# Designing a minibinder for a PAS fold-4 protein

The target is a PAS fold-4 domain-containing protein from Budviciaceae, possibly a single domain of it.

Target sequence: MESMDLDILAKKLKSLTVKMPIEVLALWEASEDAWCLKSIDGTIIYVNKSYHDLITPISLKKESSLRPFREIIKDHDNMVRLKGLKVEAVGVLALHDGKELRAFFCERMPFYNRNAKVSGIISHIGTLNAITPNFFI

Starting binder sequence: MKYSLTIEPSEDGKVAFKIKDKNGKEVEVKIDKEDFEEIIKKGEPLSIWKTEDDKDNVYVYSENIKLTVKL

A model of the two together, with the target as the first chain:
């Protein structure tokens, strides 16, 4: 595996408005899991490659299928933002007209500034092996 | 250390979701088979979630389902 170019990562960190240790972002870039940092207002500040790879197939679904997914995420982001609480979830999403079942874990947790106030939302998402819908349909 | 999920039919005509969290704690949630089949056909997301401060409840959310399951 090719090691991460620290100069490239350092430039990414300087362009971010959120103070995040370079070591954490380096771990995220090396991770097979999806990592996302959002600002308090829900704007994505940083995603690693695994996050991009995870979201791309989901983003191809019809809007009517995606709206409940985004509403659930919005509710969870609000719990993290407003209460400073970690939210843990396991999610199931059918793809390809129900022929493929994808399962995920998701952890959403607060990111605190130096004044101990929630300044962002960290999302950590991994895939799970799931039984295909053919066993149930 | 890792989350796990098993989805299987249940003897009571429901679908069981068996979840192990990162701490090894296990939770079982069941929904009606008809509801699960509808969610799959519609392509809706299904979320089974909890917050860190609530040790007594797990929530099951989709577009048409909002259940609270007591542990």
């Amino acid at each position: 595996m090719e090691s991460m170019d620290l100069d490239i990562l350092a430039k990414k960190l300087k362009s971010l408005t959120v103070k995040m240790p370079i070591e954490v972002l380096a771990l995220w870039e090396a991770s097979e899991d999806a990592w996302c940092l959002k600002s308090i207002d829900g704007t994505i500040i940083y995603v690693n490659k695994s996050y991009h790879d995870l979201i791309t197939p989901i983003s191809l679904k019809k809007e009517s299928s995606l709206r409940p997914f985004r509403e659930i995420i919005k509710d969870h982001d609000n719990m993290v933002r407003l209460k400073g609480l970690k939210v843990e979830a396991v999610g199931v999403l059918a793809l390809h007209d129900g022929k493929e079942l994808r399962a995920f874990f998701c952890e959403r947790m607060p990111f605190y500034n130096r004044n101990a106030k929630v300044s962002g939302i960290i999302s950590h998402i991994g895939t799970l092996n799931a039984i295909t819908p053919n066993f149930f349909i | 250390m890792k989350y796990s999920l098993t989805i299987e039919p249940s003897e009571d005509g429901k679908v069981a979701f068996k979840i192990k969290d990162k701490n090894g704690k296990e939770v079982e949630v069941k929904i009606d088979k008809e509801d699960f089949e509808e969610i799959i056909k519609k392509g809706e997301p299904l979320s089974i979630w909890k917050t860190e401060d609530d040790k007594d409840n797990v929530y099951v959310y989709s577009e048409n389902i909002k259940l609270t399951v007591k542990l």

Nothing here is measured in a lab: every structure and every effect on binding is a computed prediction.

## Phe36Tyr

Phe36, in the binder's first helix, rests against target Phe136. With tyrosine here, computed binding is essentially unchanged. The ring keeps its contact, suggesting there is room for a hydroxyl but no use for it. The starting design remains the parent sequence, the best so far, on which each variant is built.

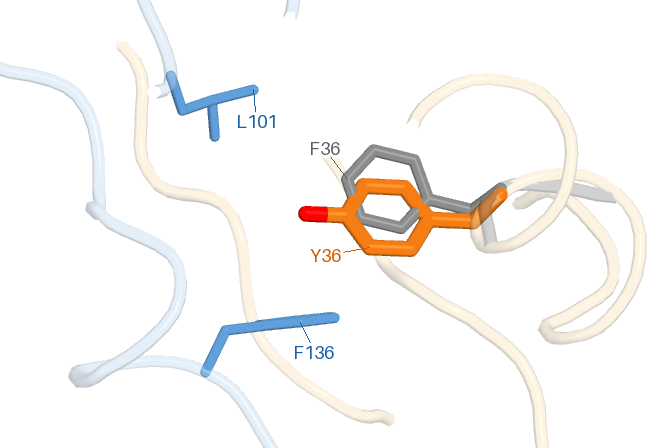
Phe36Tyr near target Leu101 and Phe136, with the old side chain gray, the new one orange and target residues blue. Here and below, any dashes link polar atoms that lie close in one sampled model; only those that persist from model to model count as bonds in the text.

## Phe17Lys and Ile48Val

Phe17, in binder strand 2, grazes target Val92, while Ile48, in strand 4, shares a backbone hydrogen bond with target Val90. Predicted affinity is far lower, and the variant cannot be placed reliably on the target. Lysine may disrupt a hydrophobic cluster, or the shorter valine may leave a gap, but the two changes cannot be separated.

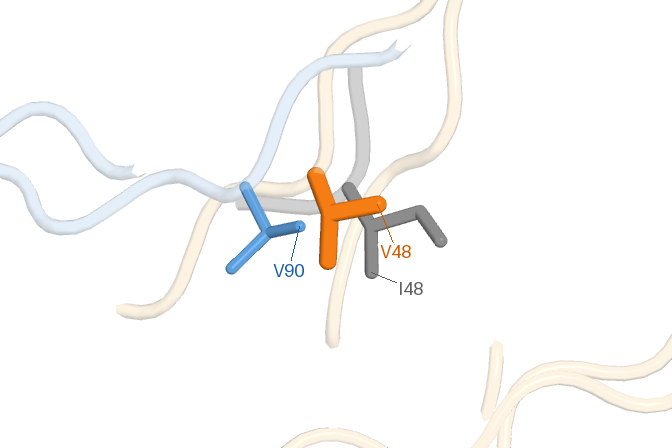
Ile48Val, overlaid on the parent's pose, beside target Val90.

## Glu37Leu

Glu37, in the binder's first helix, has no lasting contact with the target. Computed binding goes down sharply. Leucine makes no steady contact either. Elsewhere, binder Leu5 reaches target Ala130, and binder Lys50 loses its salt bridge to target Glu88. These shifts do not clearly explain so large a loss.

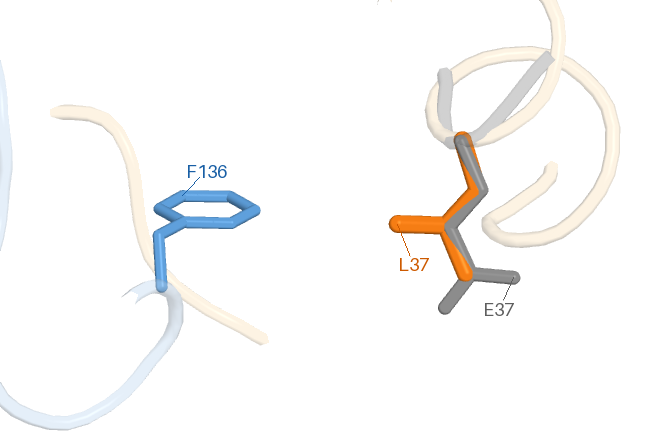
Glu37Leu with target Phe136.

## Glu8Val and Trp49Leu

Glu8, in binder strand 1, makes no steady target contact, whereas Trp49, in strand 4, lies against target His76, Met79 and Ala89. The result is a large predicted loss. Val8 meets target Pro133, while Leu49 trades target Ala89 for Val87. Leucine may cover this patch less well than a broad indole ring, though Val8 could contribute to the loss.

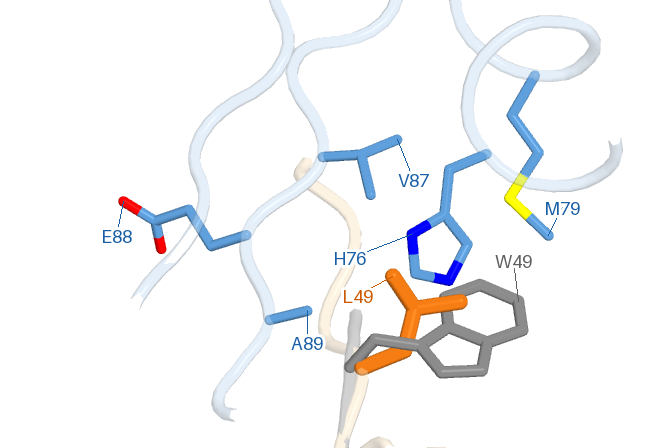
Trp49Leu among target His76, Met79, Val87, Glu88 and Ala89.

## Glu8Arg

This change reverses the charge of binder Glu8, which has no regular partner on the target. Predicted affinity holds about level. Arginine finds no partner either, so the sign of the charge here seems unimportant.

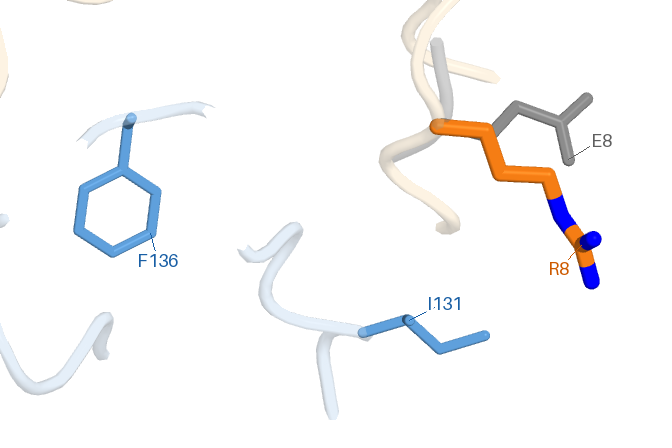
Glu8Arg with target Ile131 and Phe136.

## Ser47Tyr

Ser47, a small side chain in binder strand 4, touches target Ile72. The variant is predicted to bind better and becomes the parent sequence.

Tyrosine keeps Ile72 and extends to target Ile73, His76, Ala89 and Phe104. It appears to fill a largely hydrophobic space between the target's helix and sheet that serine leaves open. The salt bridge from binder Lys50 to target Glu88 disappears here too, so a gain evidently does not require it.

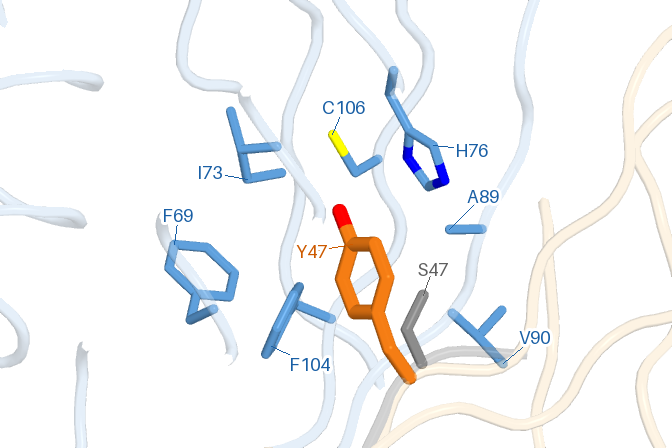
Ser47Tyr among target Phe69, Ile73, His76, Ala89 and Phe104.

## Tyr47Phe and Thr51Ile

Both changes fall in binder strand 4. Tyr47 contacts target Ile72, Ile73, His76, Ala89 and Phe104, and Thr51 brushes target Met79, Lys86 and Val87. Computed binding goes down steeply.

Phe47 keeps Ile72 and Phe104 and adds target Phe69, but leaves the others. Ile51 settles against Met79. Each change removes a hydroxyl, and either could be responsible. New backbone hydrogen bonds from binder strand 1 to target Ile131 do not offset the loss.

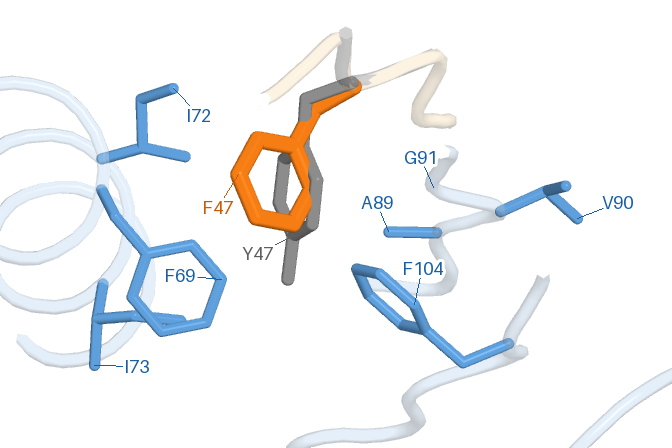
Tyr47Phe among target Phe69, Ile72, Ile73, Ala89 and Phe104.

## Glu44Ala

Glu44, in the binder loop before strand 4, skims target Ser65, Pro68, Val92 and Leu93. There is no appreciable predicted gain or loss. Alanine keeps most of these light contacts, so the carboxylate probably contributes little. The parent sequence retains Glu44.

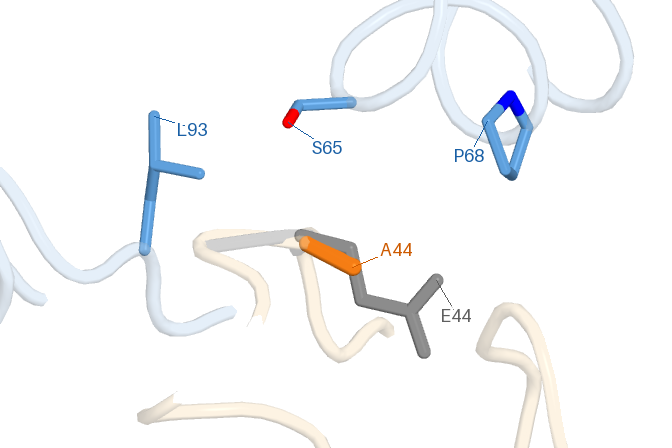
Glu44Ala near target Ser65, Pro68 and Leu93.

## Glu44Asp and Asp53His

The lightly engaged binder Glu44 is shortened, and Asp53, a binder loop residue lying against target Leu85, becomes histidine. This variant is predicted to bind much worse.

Asp44 remains peripheral. His53 leaves Leu85 and forms hydrogen bonds with target Lys86 and Glu88, while binder Tyr3 lets go of target Glu107. The rearrangement may be costly despite the new bonds, but neither change is isolated.

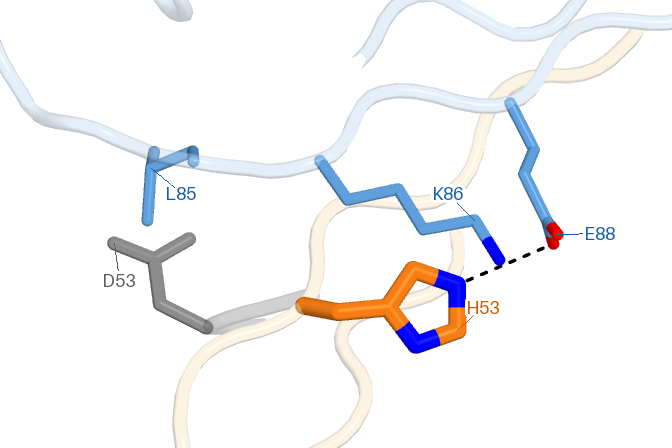
Asp53His near target Leu85, Lys86 and Glu88.

## Tyr3Leu and Ile40Leu

Tyr3, near the binder's N-terminus, hydrogen-bonds to target Glu88 and Glu107 and leans on target Phe105. Ile40, in the binder's first helix, touches target Ala94. Predicted affinity stays about the same, and neither change is kept.

Leu3 gives up the hydrogen bonds and makes only glancing contacts, while Leu40 adds target Leu101. Either the tyrosine's bonds are worth little, or the two effects cancel.

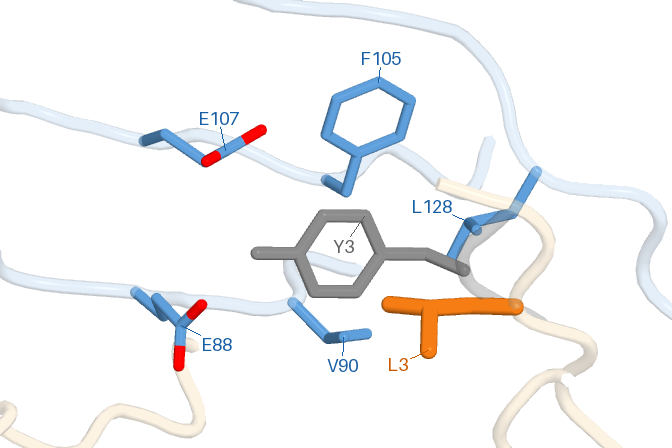
Tyr3Leu with target Glu88, Val90, Phe105, Glu107 and Leu128.

## Ile19Tyr and Pro45Ile

Ile19, in binder strand 2, contacts target Val90. Pro45, just ahead of strand 4, sits against target Phe69 and Leu93. Computed binding goes up, and both changes enter the parent sequence.

Tyr19 keeps Val90, and Ile45 adds target Gly91 and Phe104, plausibly because its branched side chain reaches further into this hydrophobic patch. The binder's N-terminus also shifts: Tyr3 releases target Glu88 and Glu107, and the backbones of Tyr3 and Leu5 bond to target Asn129. The gain belongs to the pair, since neither change is tested alone.

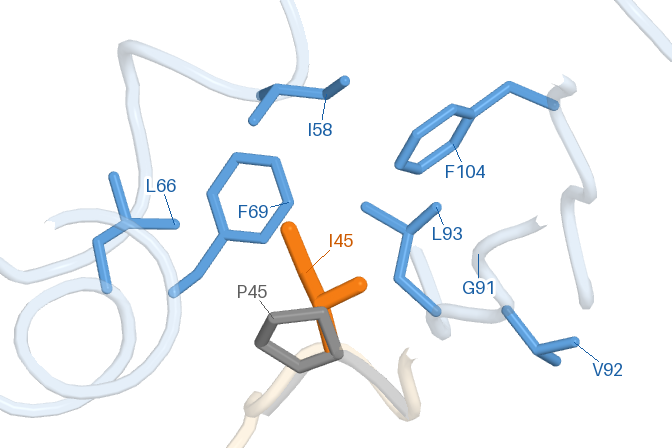
Pro45Ile among target Ile58, Leu66, Phe69, Gly91, Leu93 and Phe104.

## Ile7Thr and Phe36Lys

Binder Ile7, in strand 1, bonds through its backbone to target Ile131 and touches target Thr132. Binder Phe36 now nestles among target Val92, Leu101 and Phe135. Predicted affinity is much lower.

Thr7 hydrogen-bonds to Thr132, and Lys36 to the backbone of Phe135. However, the contacts with Val92 and Leu101 vanish, as do the backbone bonds to target Ile131 and Asn129. Polar side chains probably suit this greasy surface poorly, although the share of each change is unknown.

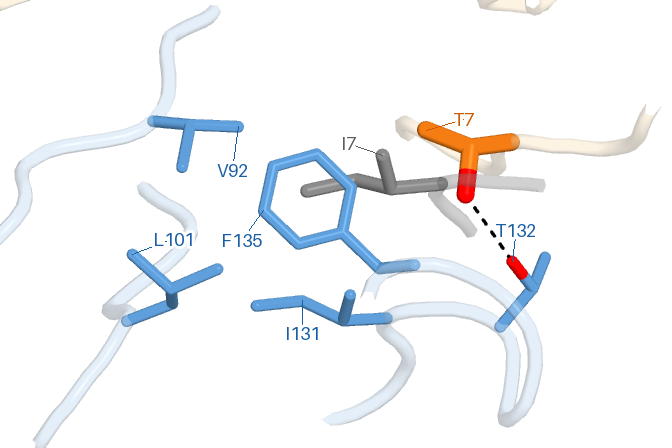
Ile7Thr near target Val92, Leu101, Ile131, Thr132 and Phe135.

## Glu44Phe and Ile45Tyr

In the binder loop, Glu44 only skirts the target, while Ile45 fits against target Phe69, Gly91, Leu93 and Phe104. Making both aromatic brings a large predicted loss.

Phe44 reaches target Lys61 and Leu66, but Tyr45 merely grazes target Ser65, Val92 and Leu93. Tyrosine may be too bulky for isoleucine's site, or the neighboring ring may pull the loop out of place.

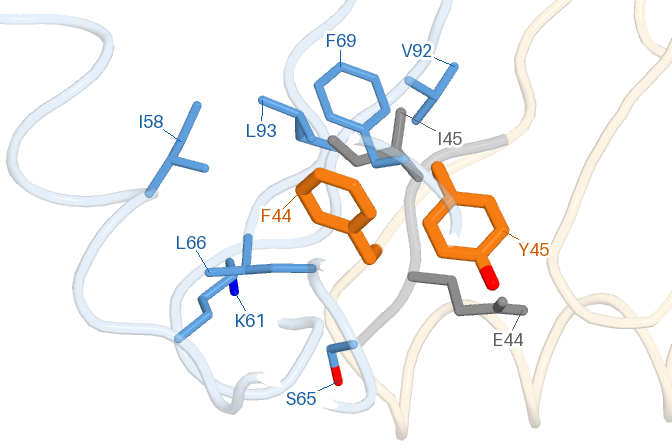
Glu44Phe and Ile45Tyr near target Lys61, Ser65, Leu66, Phe69 and Leu93.

## Ile45Pro and Tyr47Phe

Binder Ile45, in its hydrophobic patch, returns to proline. Binder Tyr47, now against target Phe69, Ile72, Ile73, His76 and Ala89, loses its hydroxyl. The variant is predicted to bind worse.

Pro45 no longer reaches target Gly91 or Phe104. Phe47 gains Gly91 but withdraws from Ile73, His76 and Ala89. A looser fit is a plausible cause, though it cannot be assigned to one position.

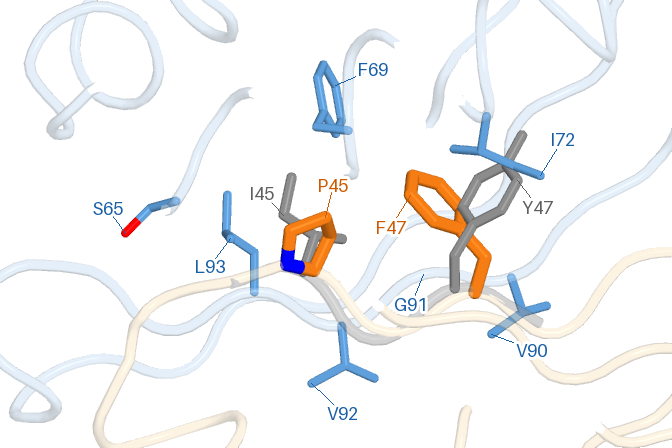
Ile45Pro and Tyr47Phe near target Phe69, Ile72, Gly91 and Leu93.

## Lys2His and Pro9Val

Binder Lys2, at the N-terminus, lightly touches target Thr127 and Asn129, and Pro9, in strand 1, brushes target Pro133 and Asn134. Computed binding hardly moves, so the parent sequence stands.

His2 has no steady contact, while Val9 gains a backbone hydrogen bond to Asn134 and rests on target Phe135. Extra contact at this edge may be worth little, or may be offset by the change at position 2.

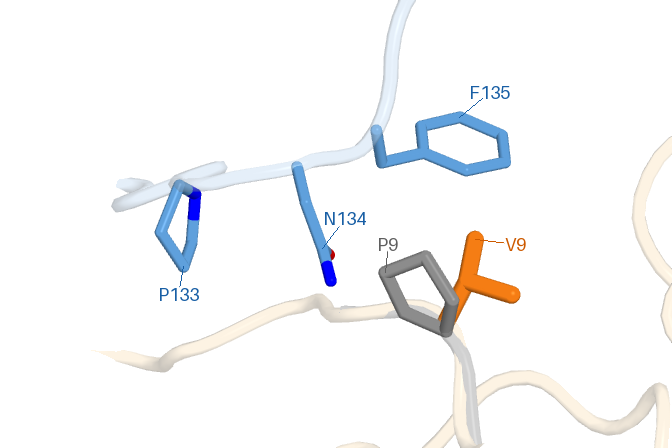
Pro9Val beside target Pro133, Asn134 and Phe135.

## Lys50Phe

Lys50, in binder strand 4, shares a backbone hydrogen bond with target Glu88. With phenylalanine, predicted affinity is lower. The bond survives and the ring lies against Glu88, but the binder's N-terminal backbone bonds to target Asn129 are lost. Lysine probably suits this acidic neighbor better, even without a steady salt bridge.

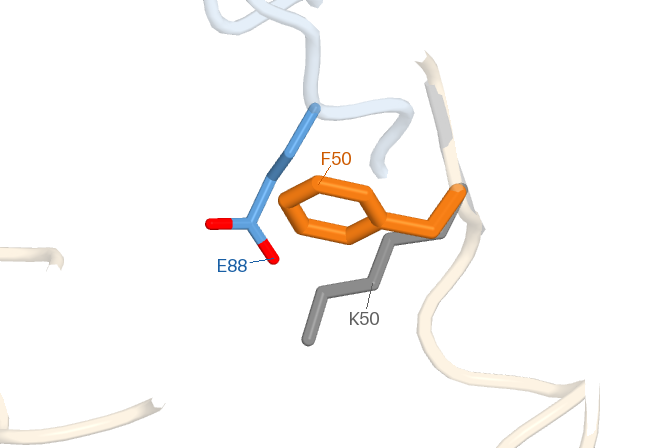
Lys50Phe beside target Glu88.

## Thr51Ile

Binder Thr51 has only faint contact with target Met79, Lys86 and Val87. Changing it alone gives a predicted loss. Isoleucine presses against Met79, but binder Phe17 and Phe36 lose target Val92, and Phe36 also loses target Leu101. The larger side chain may tilt the binder, giving up more elsewhere than it gains locally.

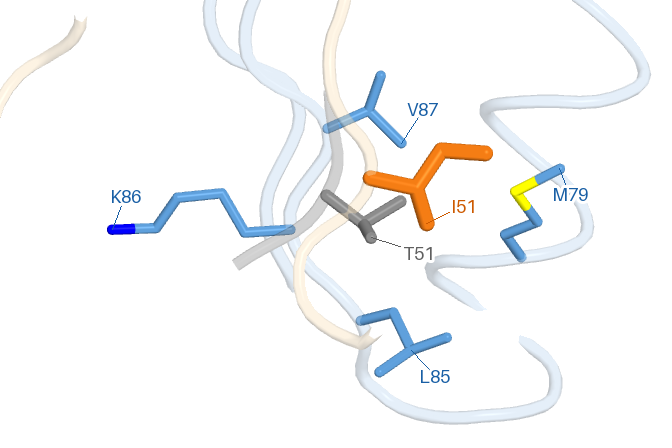
Thr51Ile near target Met79, Leu85, Lys86 and Val87.

## Tyr47Phe

Here the only change is removal of the hydroxyl from binder Tyr47, which contacts target Phe69, Ile72, Ile73, His76 and Ala89. Computed binding goes down by a wide margin.

Phe47 keeps most of these neighbors, exchanging Ala89 for target Phe104, and binder Tyr3 loses its backbone bond to target Asn129. The hydroxyl has no evident hydrogen-bond partner on the target, so the contacts do not fully explain the loss. It may help seat the ring. The drop is milder when Ile45Pro accompanies this change, which cautions against crediting Ile45 alone for the earlier gain.

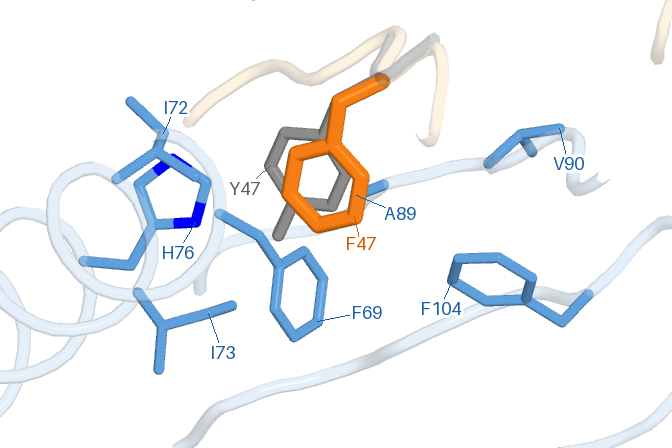
Tyr47Phe among target Phe69, Ile72, Ile73, His76, Ala89 and Phe104.

## The final design

The best design carries Ile19Tyr, Pro45Ile and Ser47Tyr. It is predicted to bind far better than the start, with a confidently modelled interface.

Final binder sequence: MKYSLTIEPSEDGKVAFKYKDKNGKEVEVKIDKEDFEEIIKKGEILYIWKTEDDKDNVYVYSENIKLTVKL

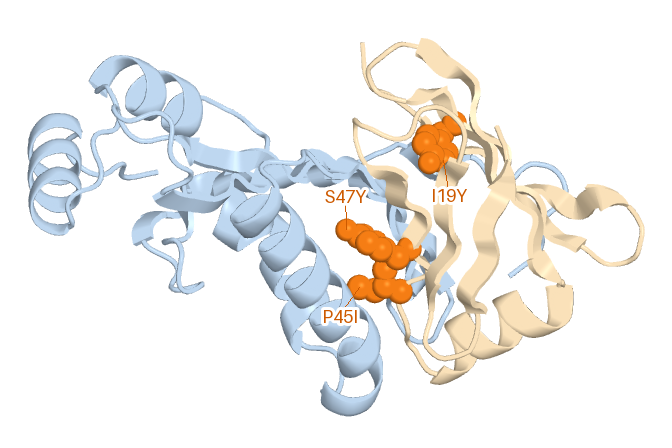
The final complex, with the target pale blue, the binder pale orange and side chains that differ from the start as orange spheres.

## What this target wants from a binder

The predictions favor an interface built on strand pairing. The backbones of binder Leu46, Ile48, Lys50 and Glu52 bond to target Val92, Val90, Glu88 and Lys86, while binder Tyr3, Leu5 and Ile7 pair with target Asn129 and Ile131.

The clearest side-chain preference is tyrosine at binder position 47, between the target's helix and sheet, where it outperforms both serine and phenylalanine. Single changes also favor Lys50 over phenylalanine, Thr51 over isoleucine and, for unclear reasons, Glu37 over leucine.

Paired changes give less certain support to a branched hydrophobic residue at binder position 45, together with Tyr19 over target Val90. They also suggest keeping the broad Trp49 against target His76 and Ala89, and nonpolar residues at binder positions 7, 17 and 36, around target Val92 and the C-terminal segment. Binder positions 8 and 44 tolerate arginine and alanine, respectively.

The predictions argue against putting lysine into that hydrophobic cluster, crowding binder positions 44 and 45 with aromatic rings, or treating a new contact as a gain when it may cost others across the interface.